Interviewer: The target is a SnoaL-like domain-containing protein from Actinomycetes, possibly a single domain of it: MTPREIFDRMCAQWLANQPTFTAELLADDVVIETPFAAPGRPTRIDGRQRVLEYTRASRAAFPVRFDDCRTIAVHDTADPDVIVVEYELAGTHTTTGLTATAPFIAVLRTRDGKLAHWREYQHTLAIAQAVGRP

The starting nanobody, numbered sequentially along its chain: QVQLVESGGGLVQAGGSLRLSCTASGYTGSFDIWAWYRQAPGKERELVAAINLFGDTNYADSVKGRFTISRDNTKNTVSLQMDSLKPEDTAVYYCNAFDFGLPSGFFLDFWGQGTQVTVSS

The two are predicted to dock like this:
């Protein structure tokens, strides 16, 4: 699978309200990074099994039904195995019924048609812009 | 550490008003959704009101037209204006803050310790 095809599969998982990753997408030694993770949360998870366990538990506990995955931009790089994606997720918060929307940037690397590295950034500027609105 | 601190609870006569406030400390971003829940003795916790970043609101049917939720993102504060209070509004009121987090990993869900509201007849 190409990097773009892997990202499209991840969006399909979100819209189906399933864990982000399936086992067949992941390299044995896959790395997931979240450098802006909140204090006390992991910033790095190594290995297919640990990634699957973590994302399955997170999906099960996650109180949002995703309604939309919007690709803002996909940037090819000089390395054909690496892309940068800008995307937005929107969903319905299950206990309040209200919409939550967040933008993200991620760097995606493949190896032998499988995801080898996913580094994900939450767009914190969107939160600051919302603060400035009357 | 993120902490939510409620204030403004107390005792009030039926027909009166109270304003609850909740401020987050230890967090520099804004939350996606603020909410107020309440729990009366012998009852389950229920949603009272919620507000998202866009200003969209949802209210329990029992409080519509009497309660107003608002947020101040610059102060990381949510408020609940409670007018025309009834004895049935007597409960412990909890503020709740939710942040979308990261789709591959986690969400943030914080709760205050609660503040008592008592409405006498």
């Amino acid at each position: 699978m190409t990097p773009r095809e892997i990202f499209d599969r991840m969006c399909a998982q979100w819209l189906a309200n399933q864990p982000t990753f399936t086992a067949e997408l992941l390299a044995d030694d896959v790395v997931i990074e979240t450098p802006f993770a909140a204090p006390g949360r992991p910033t790095r998870i190594d290995g297919r099994q640990r990634v699957l366990e973590y994302t399955r538990a997170s999906r099960a506990a996650f109180p949002v039904r995703f309604d939309d995955c919007r690709t803002i931009a996909v940037h090819d790089t000089a390395d054909p195995d690496v892309i940068v994606v800008e995307y937005e997720l929107a969903g319905t918060h299950t206990t309040t019924g209200l919409t939550a929307t967040a933008p993200f940037i991620a760097v995606l690397r493949t190896r032998d048609g499988k995801l080898a590295h996913w580094r994900e950034y939450q767009h914190t500027l969107a939160i600051a812009q919302a603060v400035g609105r009357p | 550490q993120v902490q939510l601190v409620e204030s403004g609870g107390g005792l009030v006569q039926a027909g009166g008003s109270l304003r609850l406030s909740c401020t987050a400390s230890g967090y520099t971003g804004s939350f996606d959704i603020w909410a107020w829940y309440r729990q009366a003795p012998g009852k389950e916790r229920e949603l009272v009101a919620a507000i998202n970043l866009f200003g969209d609101t949802n209210y329990a049917d029992s409080v519509k037209g009497r309660f107003t939720i608002s947020r101040d993102n610059t102060k990381n504060t949510v408020s609940l204006q409670m007018d025309s209070l009834k004895p049935e509004d007597t409960a412990v009121y909890y503020c709740n803050a939710f942040d979308f987090g990261l789709p591959s990993g986690f969400f943030l869900d914080f709760w205050g310790q609660g503040t008592q509201v008592t409405v006498s007849s």

Designer: None of these binders has been made or tested, so all structures and binding effects are predictions.

Interviewer: What does F98→T do in the binder's CDR3?

Designer: Computed binding goes down. F98 rests against the target's P63, V64 and H93, and a small, polar threonine probably cannot cover that patch. The candidate's pose is too uncertain to confirm this, and the starting design remains the baseline.

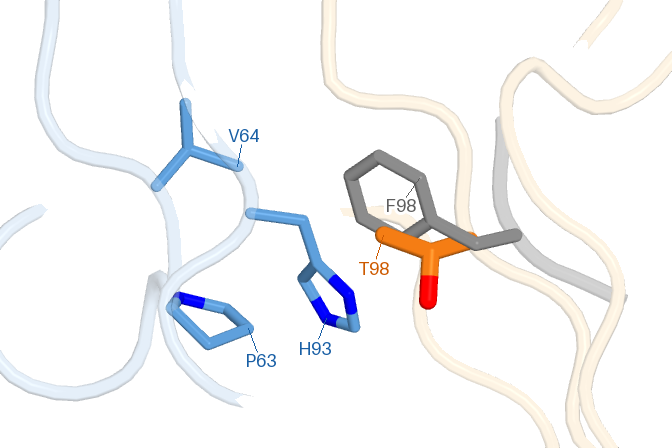
F98→T near the target's P63, V64 and H93, with the old side chain gray, the new one orange and target residues blue. Dashes in these pictures mark polar contacts in a single prediction; a bond that most other predictions lack is treated as absent in the text.

Interviewer: And F100→T/L108→F, also in CDR3?

Designer: Predicted affinity falls sharply. The binder's F100 sits among the target's F62, F66, L89, A100, T101 and A102, while L108 touches the target's A38. Removing a ring from that largely hydrophobic pocket could be costly, but no reliable pose emerges and either edit may be responsible. Neither is kept.

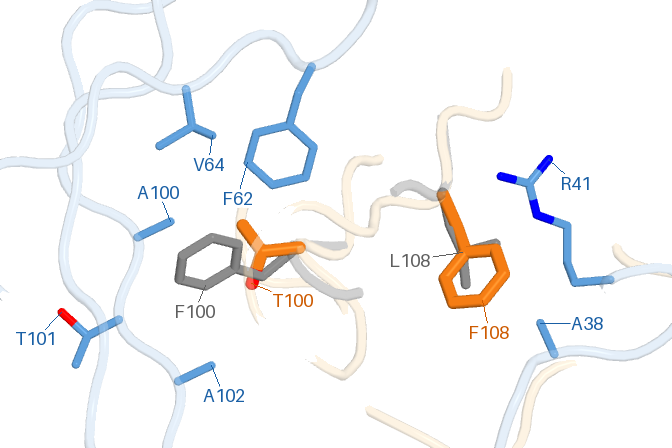
F100→T/L108→F laid onto the baseline pose, near the target's A38, F62, V64 and A100.

Interviewer: How about F100→M/F106→W?

Designer: The pair is predicted to boost binding and becomes the baseline. Methionine keeps the phenylalanine's partners and adds the target's V64, perhaps because a flexible chain molds to the pocket. Tryptophan retains the target's A37 and R41 and adds A38. This candidate cannot show how the gain divides between them.

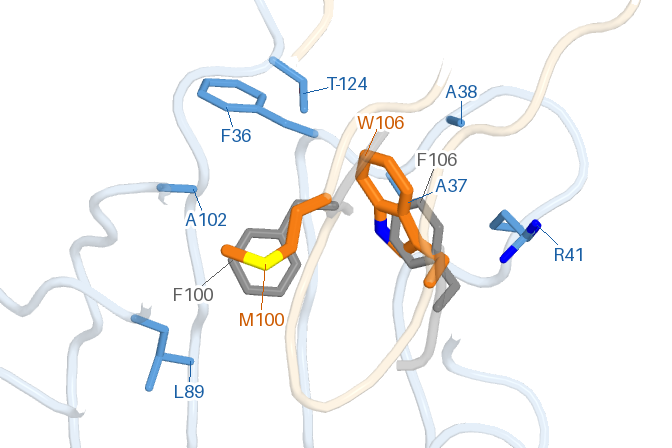
F100→M/F106→W with the target's A37, A38, R41, L89 and A102.

Interviewer: What happens with L102→S in the same loop?

Designer: Predicted affinity rises, and the serine is carried forward. Leucine lies against the target's T34, F104, E120 and Q122. Serine gives up that packing, and the binder's P103 loses contact with the target's E120, but the new side chain hydrogen-bonds to that glutamate. A hydroxyl plausibly suits a carboxylate better than a hydrocarbon does.

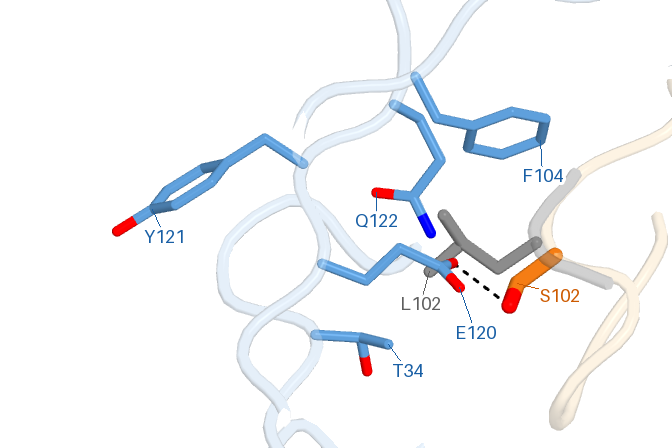
L102→S beside the target's T34, F104, E120 and Q122.

Interviewer: What about P103→S/W106→F?

Designer: Computed binding goes down, so both are dropped. Proline nestles against the target's W14, F66, L89 and F104, with a backbone hydrogen bond to T20. Serine bonds to W14, Y87 and E120 instead, but loses F66 and L89. Phenylalanine keeps only R41 of the tryptophan's partners, shifting toward P42 and Y54. The binder's G105 also loses backbone bonds to the target's Y54 and S58. The new polar contacts apparently fail to compensate, though the two edits' effects are entangled.

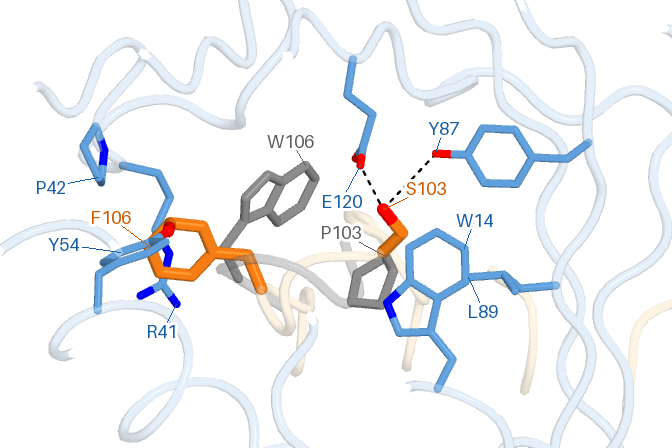
P103→S/W106→F with the target's W14, R41, Y54, Y87 and E120.

Interviewer: And W106→F alone?

Designer: That too is predicted to diminish binding, so tryptophan stays. Phenylalanine keeps the target's A37, A38, R41 and Q122 and even adds T124 and I127, so its own contacts don't explain the result. Nearby, the binder's P103 and G105 lose backbone bonds to the target's T20 and S58, and P103 leaves the target's F104. The loop may be seated less well.

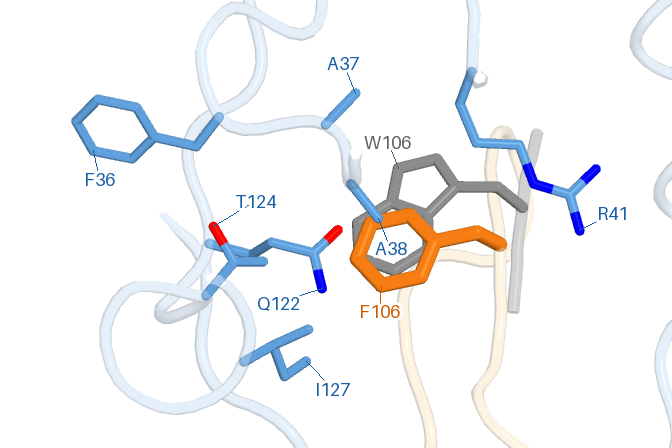
W106→F among the target's A37, A38, R41, Q122 and I127.

Interviewer: What comes of S104→L in CDR3?

Designer: Computed binding goes up, making this the baseline. Serine only grazes the surrounding target residues, whereas leucine settles against T20, F21, T34, W118 and E120. Filling that partly aromatic space seems to outweigh losing the backbone bonds from the binder's P103 and G105, along with F107's contact with the target's A61.

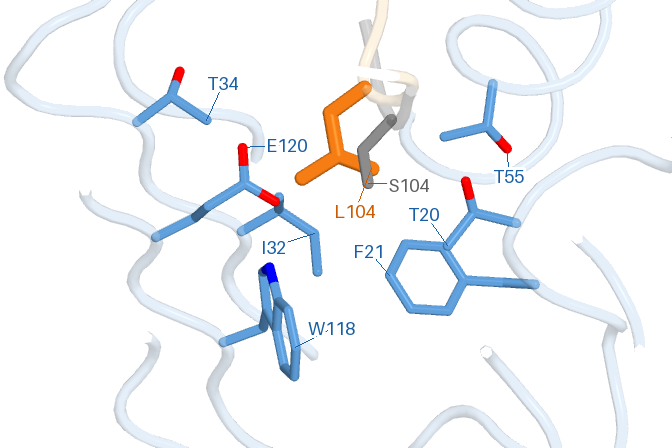
S104→L among the target's T20, F21, T34, W118 and E120.

Interviewer: In CDR2, what does I51→G/N52→L do?

Designer: Predicted affinity falls steeply, and the pair is discarded. The binder's I51 hardly reaches the target's L98, but N52 lies against it and hydrogen-bonds to the backbone of T99. Leucine's side chain cannot make that bond, and glycine may loosen the loop. Without a trustworthy pose, both explanations are tentative.

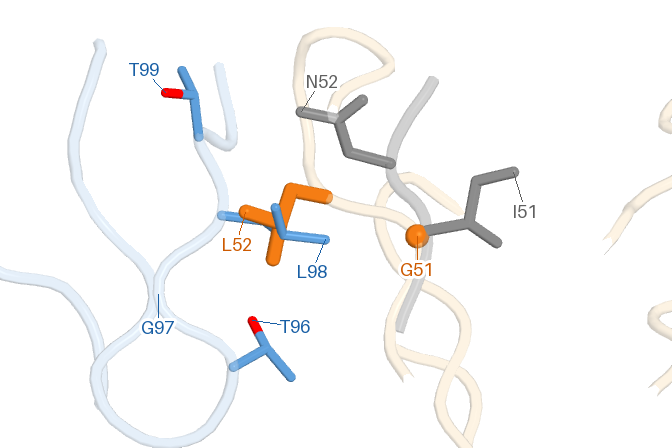
I51→G/N52→L laid onto the baseline pose, beside the target's L98 and T99.

Interviewer: And next door, L53→I?

Designer: Computed binding is essentially unchanged. Neither side chain makes lasting contact with the target, which probably explains the tolerance. A new contact between the binder's Y27 and the target's A130 brings no clear benefit, and leucine stays.

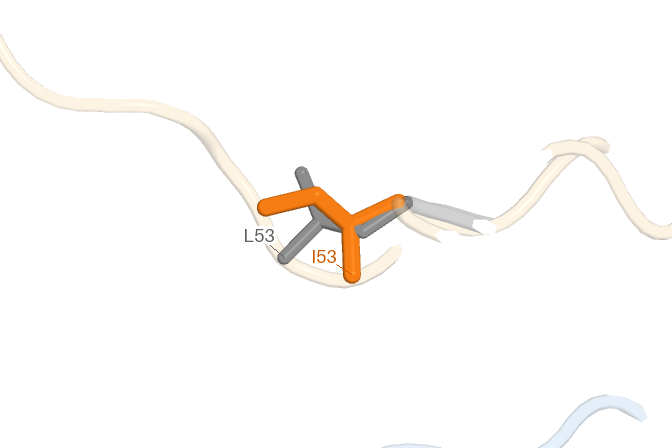
L53→I, with no target residue close enough to be drawn.

Interviewer: How does F54→G fare?

Designer: Predicted affinity holds about level. The binder's F54 leans on the target's T101, and glycine loses that contact, suggesting the ring contributes little. The baseline stands.

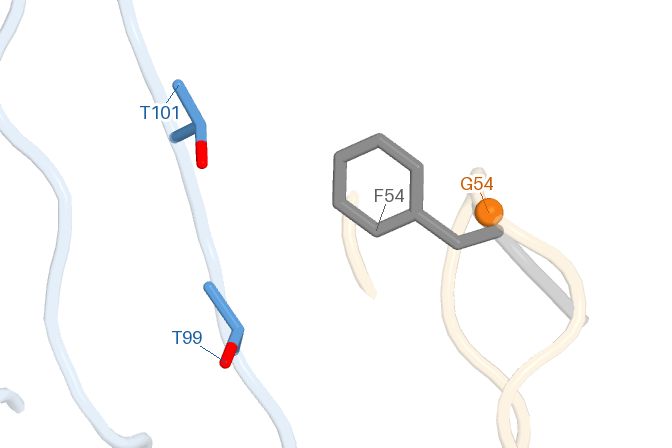
F54→G near the target's T99 and T101.

Interviewer: Back in CDR3, what about M100→W?

Designer: Computed binding goes down, and methionine is retained. Tryptophan keeps all its partners and adds the target's A90, G91 and F104, while the binder's P103 regains its bond to the target's T20. However, the binder's D32 loses the target's A100, and its L104 loses the target's T34. The bulky indole may fit only by displacing neighboring interactions.

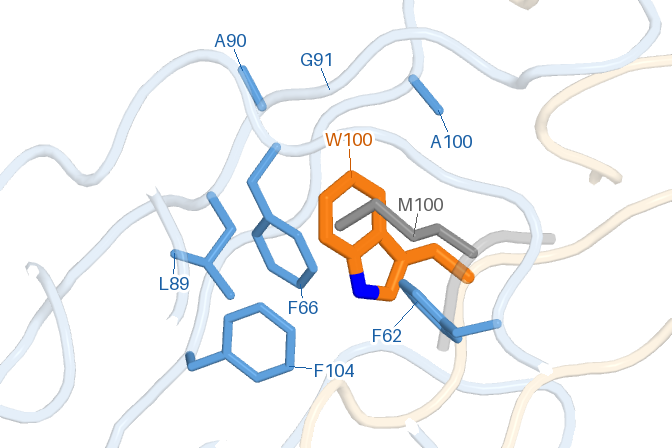
M100→W among the target's F62, F66, L89, G91 and F104.

Interviewer: What is the effect of F107→Y?

Designer: Predicted binding barely moves. Both rings rest on the target's F62 and P63, and the added hydroxyl finds no hydrogen-bond partner there. The ring appears to be what counts, and phenylalanine stays.

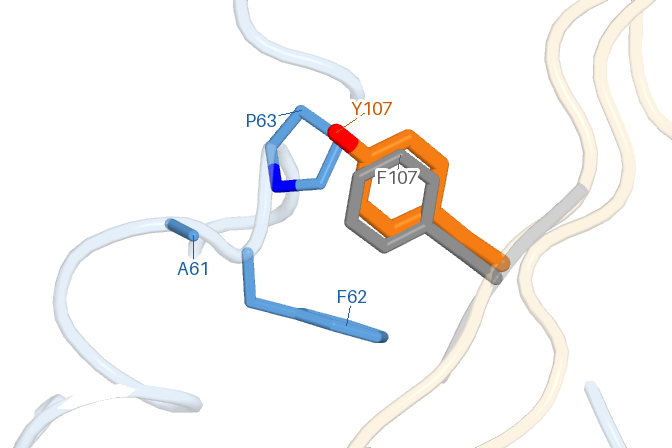
F107→Y beside the target's A61, F62 and P63.

Interviewer: And I33→Y in CDR1?

Designer: It is predicted to diminish binding greatly, so isoleucine remains. I33 fits against the target's H93, T96 and L98. Tyrosine trades T96 for T99 and A100, and hydrogen-bonds to the backbone of L98 and A100. Despite some gains elsewhere, the binder's framework Y37 loses its hydrogen bond to the target's T95, M100 loses the target's A100, and L104 loses the target's T34. I infer that the larger ring disturbs a close fit.

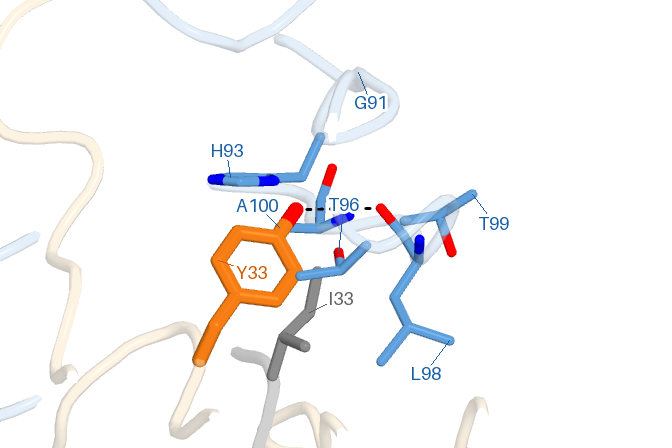
I33→Y with the target's H93, T96, L98, T99 and A100.

Interviewer: What about Y27→M/T28→S in that loop?

Designer: Computed binding stays much the same. The binder's Y27 has no stable contact, and T28 just brushes the target's Q129. Methionine then skims the target's A126, and serine L125 and A126. These contacts look too peripheral to matter, and neither edit is adopted.

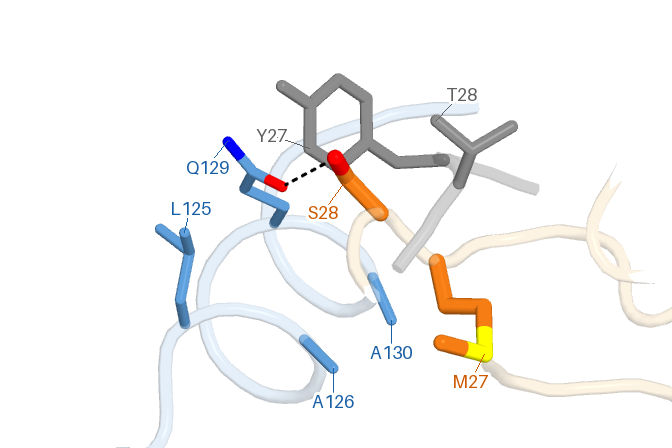
Y27→M/T28→S near the target's L125, A126 and Q129.

Interviewer: And S30→P?

Designer: Predicted affinity shows no real change. Serine's glancing contact with the target's A126 disappears, and CDR1 seems to tolerate the stiffer proline. The baseline keeps serine.

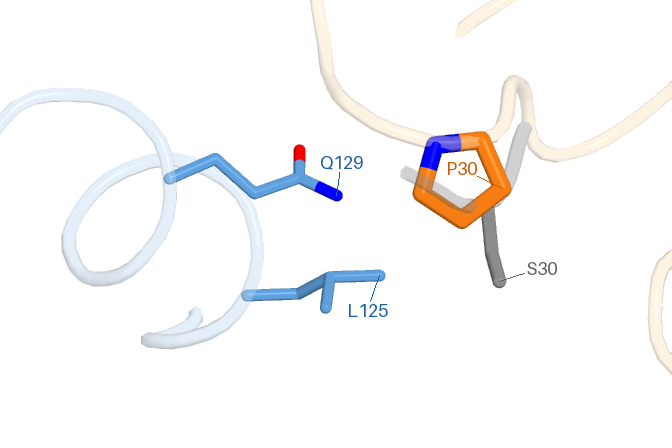
S30→P near the target's L125 and Q129.

Interviewer: What does W106→H do in CDR3?

Designer: Computed binding is about even, and tryptophan is kept. It now touches the target's A37, A38, R41, Q122 and I127, of which histidine retains only R41. The binder's A50 and S102 gain contacts with the target's L98 and F104, respectively, which may compensate. Since phenylalanine keeps more contacts yet loses ground on an earlier baseline, coverage alone doesn't explain this position.

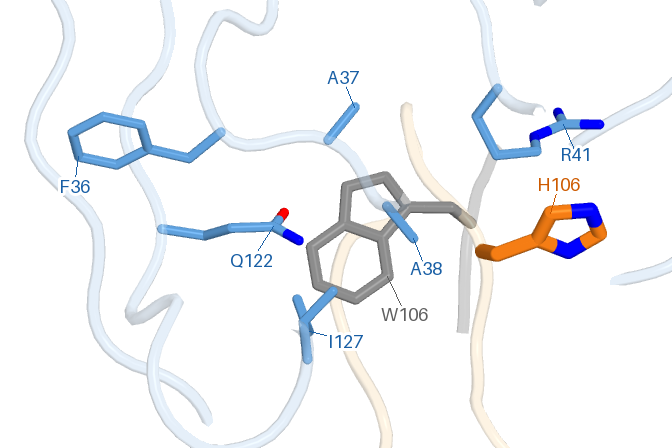
W106→H with the target's A37, A38, R41, Q122 and I127.

Interviewer: What about N52→L by itself?

Designer: Predicted affinity falls sharply, so asparagine stays. Leucine still touches the target's L98, but the bond to T99's backbone is gone. The binder's F54 also leaves the target's T101, and M100 loses the target's F66 and L89, while F107 regains the target's A61. That hydrogen bond may position the binder well beyond CDR2. This edit could account for the earlier drop with I51→G/N52→L.

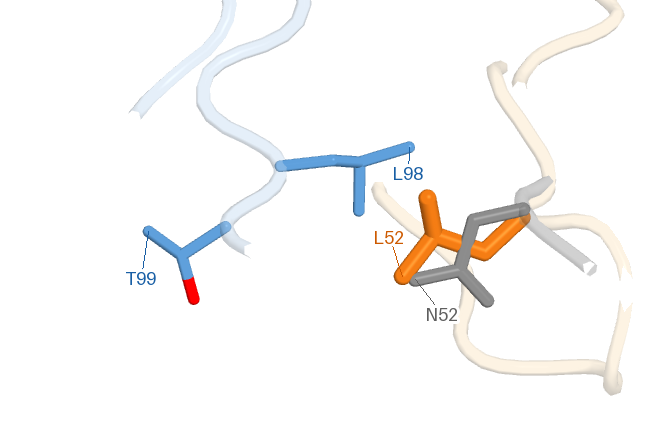
N52→L beside the target's L98 and T99, with the old binder laid onto the new pose.

Interviewer: And F54→L?

Designer: Computed binding hardly shifts, and the edit is not retained. Leucine loses the target's T101, as glycine does, while the binder's A50 picks up the target's L98. The ring again looks dispensable.

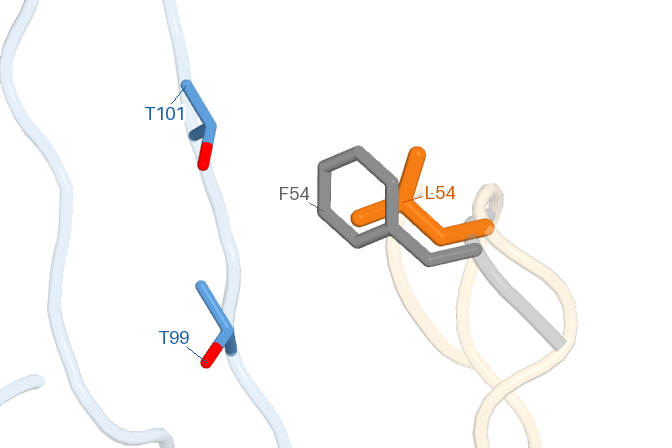
F54→L near the target's T99 and T101.

Interviewer: Which design comes out best overall?

Designer: The one carrying F100→M/L102→S/S104→L/F106→W, all in CDR3. Its predicted affinity is far above the starting design's, and its interface is modelled with confidence.

Its sequence is: QVQLVESGGGLVQAGGSLRLSCTASGYTGSFDIWAWYRQAPGKERELVAAINLFGDTNYADSVKGRFTISRDNTKNTVSLQMDSLKPEDTAVYYCNAFDMGSPLGWFLDFWGQGTQVTVSS

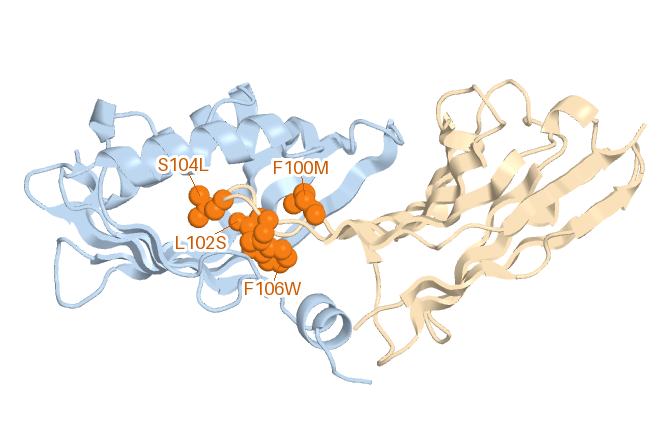
The final complex, with the target pale blue, the binder pale orange and side chains that differ from the start as orange spheres.

Interviewer: What does this target want from a binder?

Designer: The predictions favor a CDR3 with well-fitted hydrophobic side chains: an aromatic ring at 98 against the target's P63, V64 and H93, methionine at 100 in the pocket by F62, F66 and L89, and leucine at 104 against F21 and W118. Binder position 102 prefers a small hydrogen-bond donor facing the target's E120. Proline at 103 is worth keeping, though its role is never isolated. Tryptophan or histidine suits 106, and phenylalanine or tyrosine suits 107.

Outside CDR3, they favor a compact hydrophobic residue at 33 and asparagine at 52, bonding to the target's T99 backbone. The binder's Y37 and N58 add hydrogen bonds to the target's T95 and T96. Binder positions 27, 28, 30, 53 and 54 tolerate the edits tried.

They argue against tyrosine at 33, leucine at 52, threonine at 98, tryptophan at 100 and phenylalanine at 106. Added contacts are a poor guide when they come at the expense of the fit around them.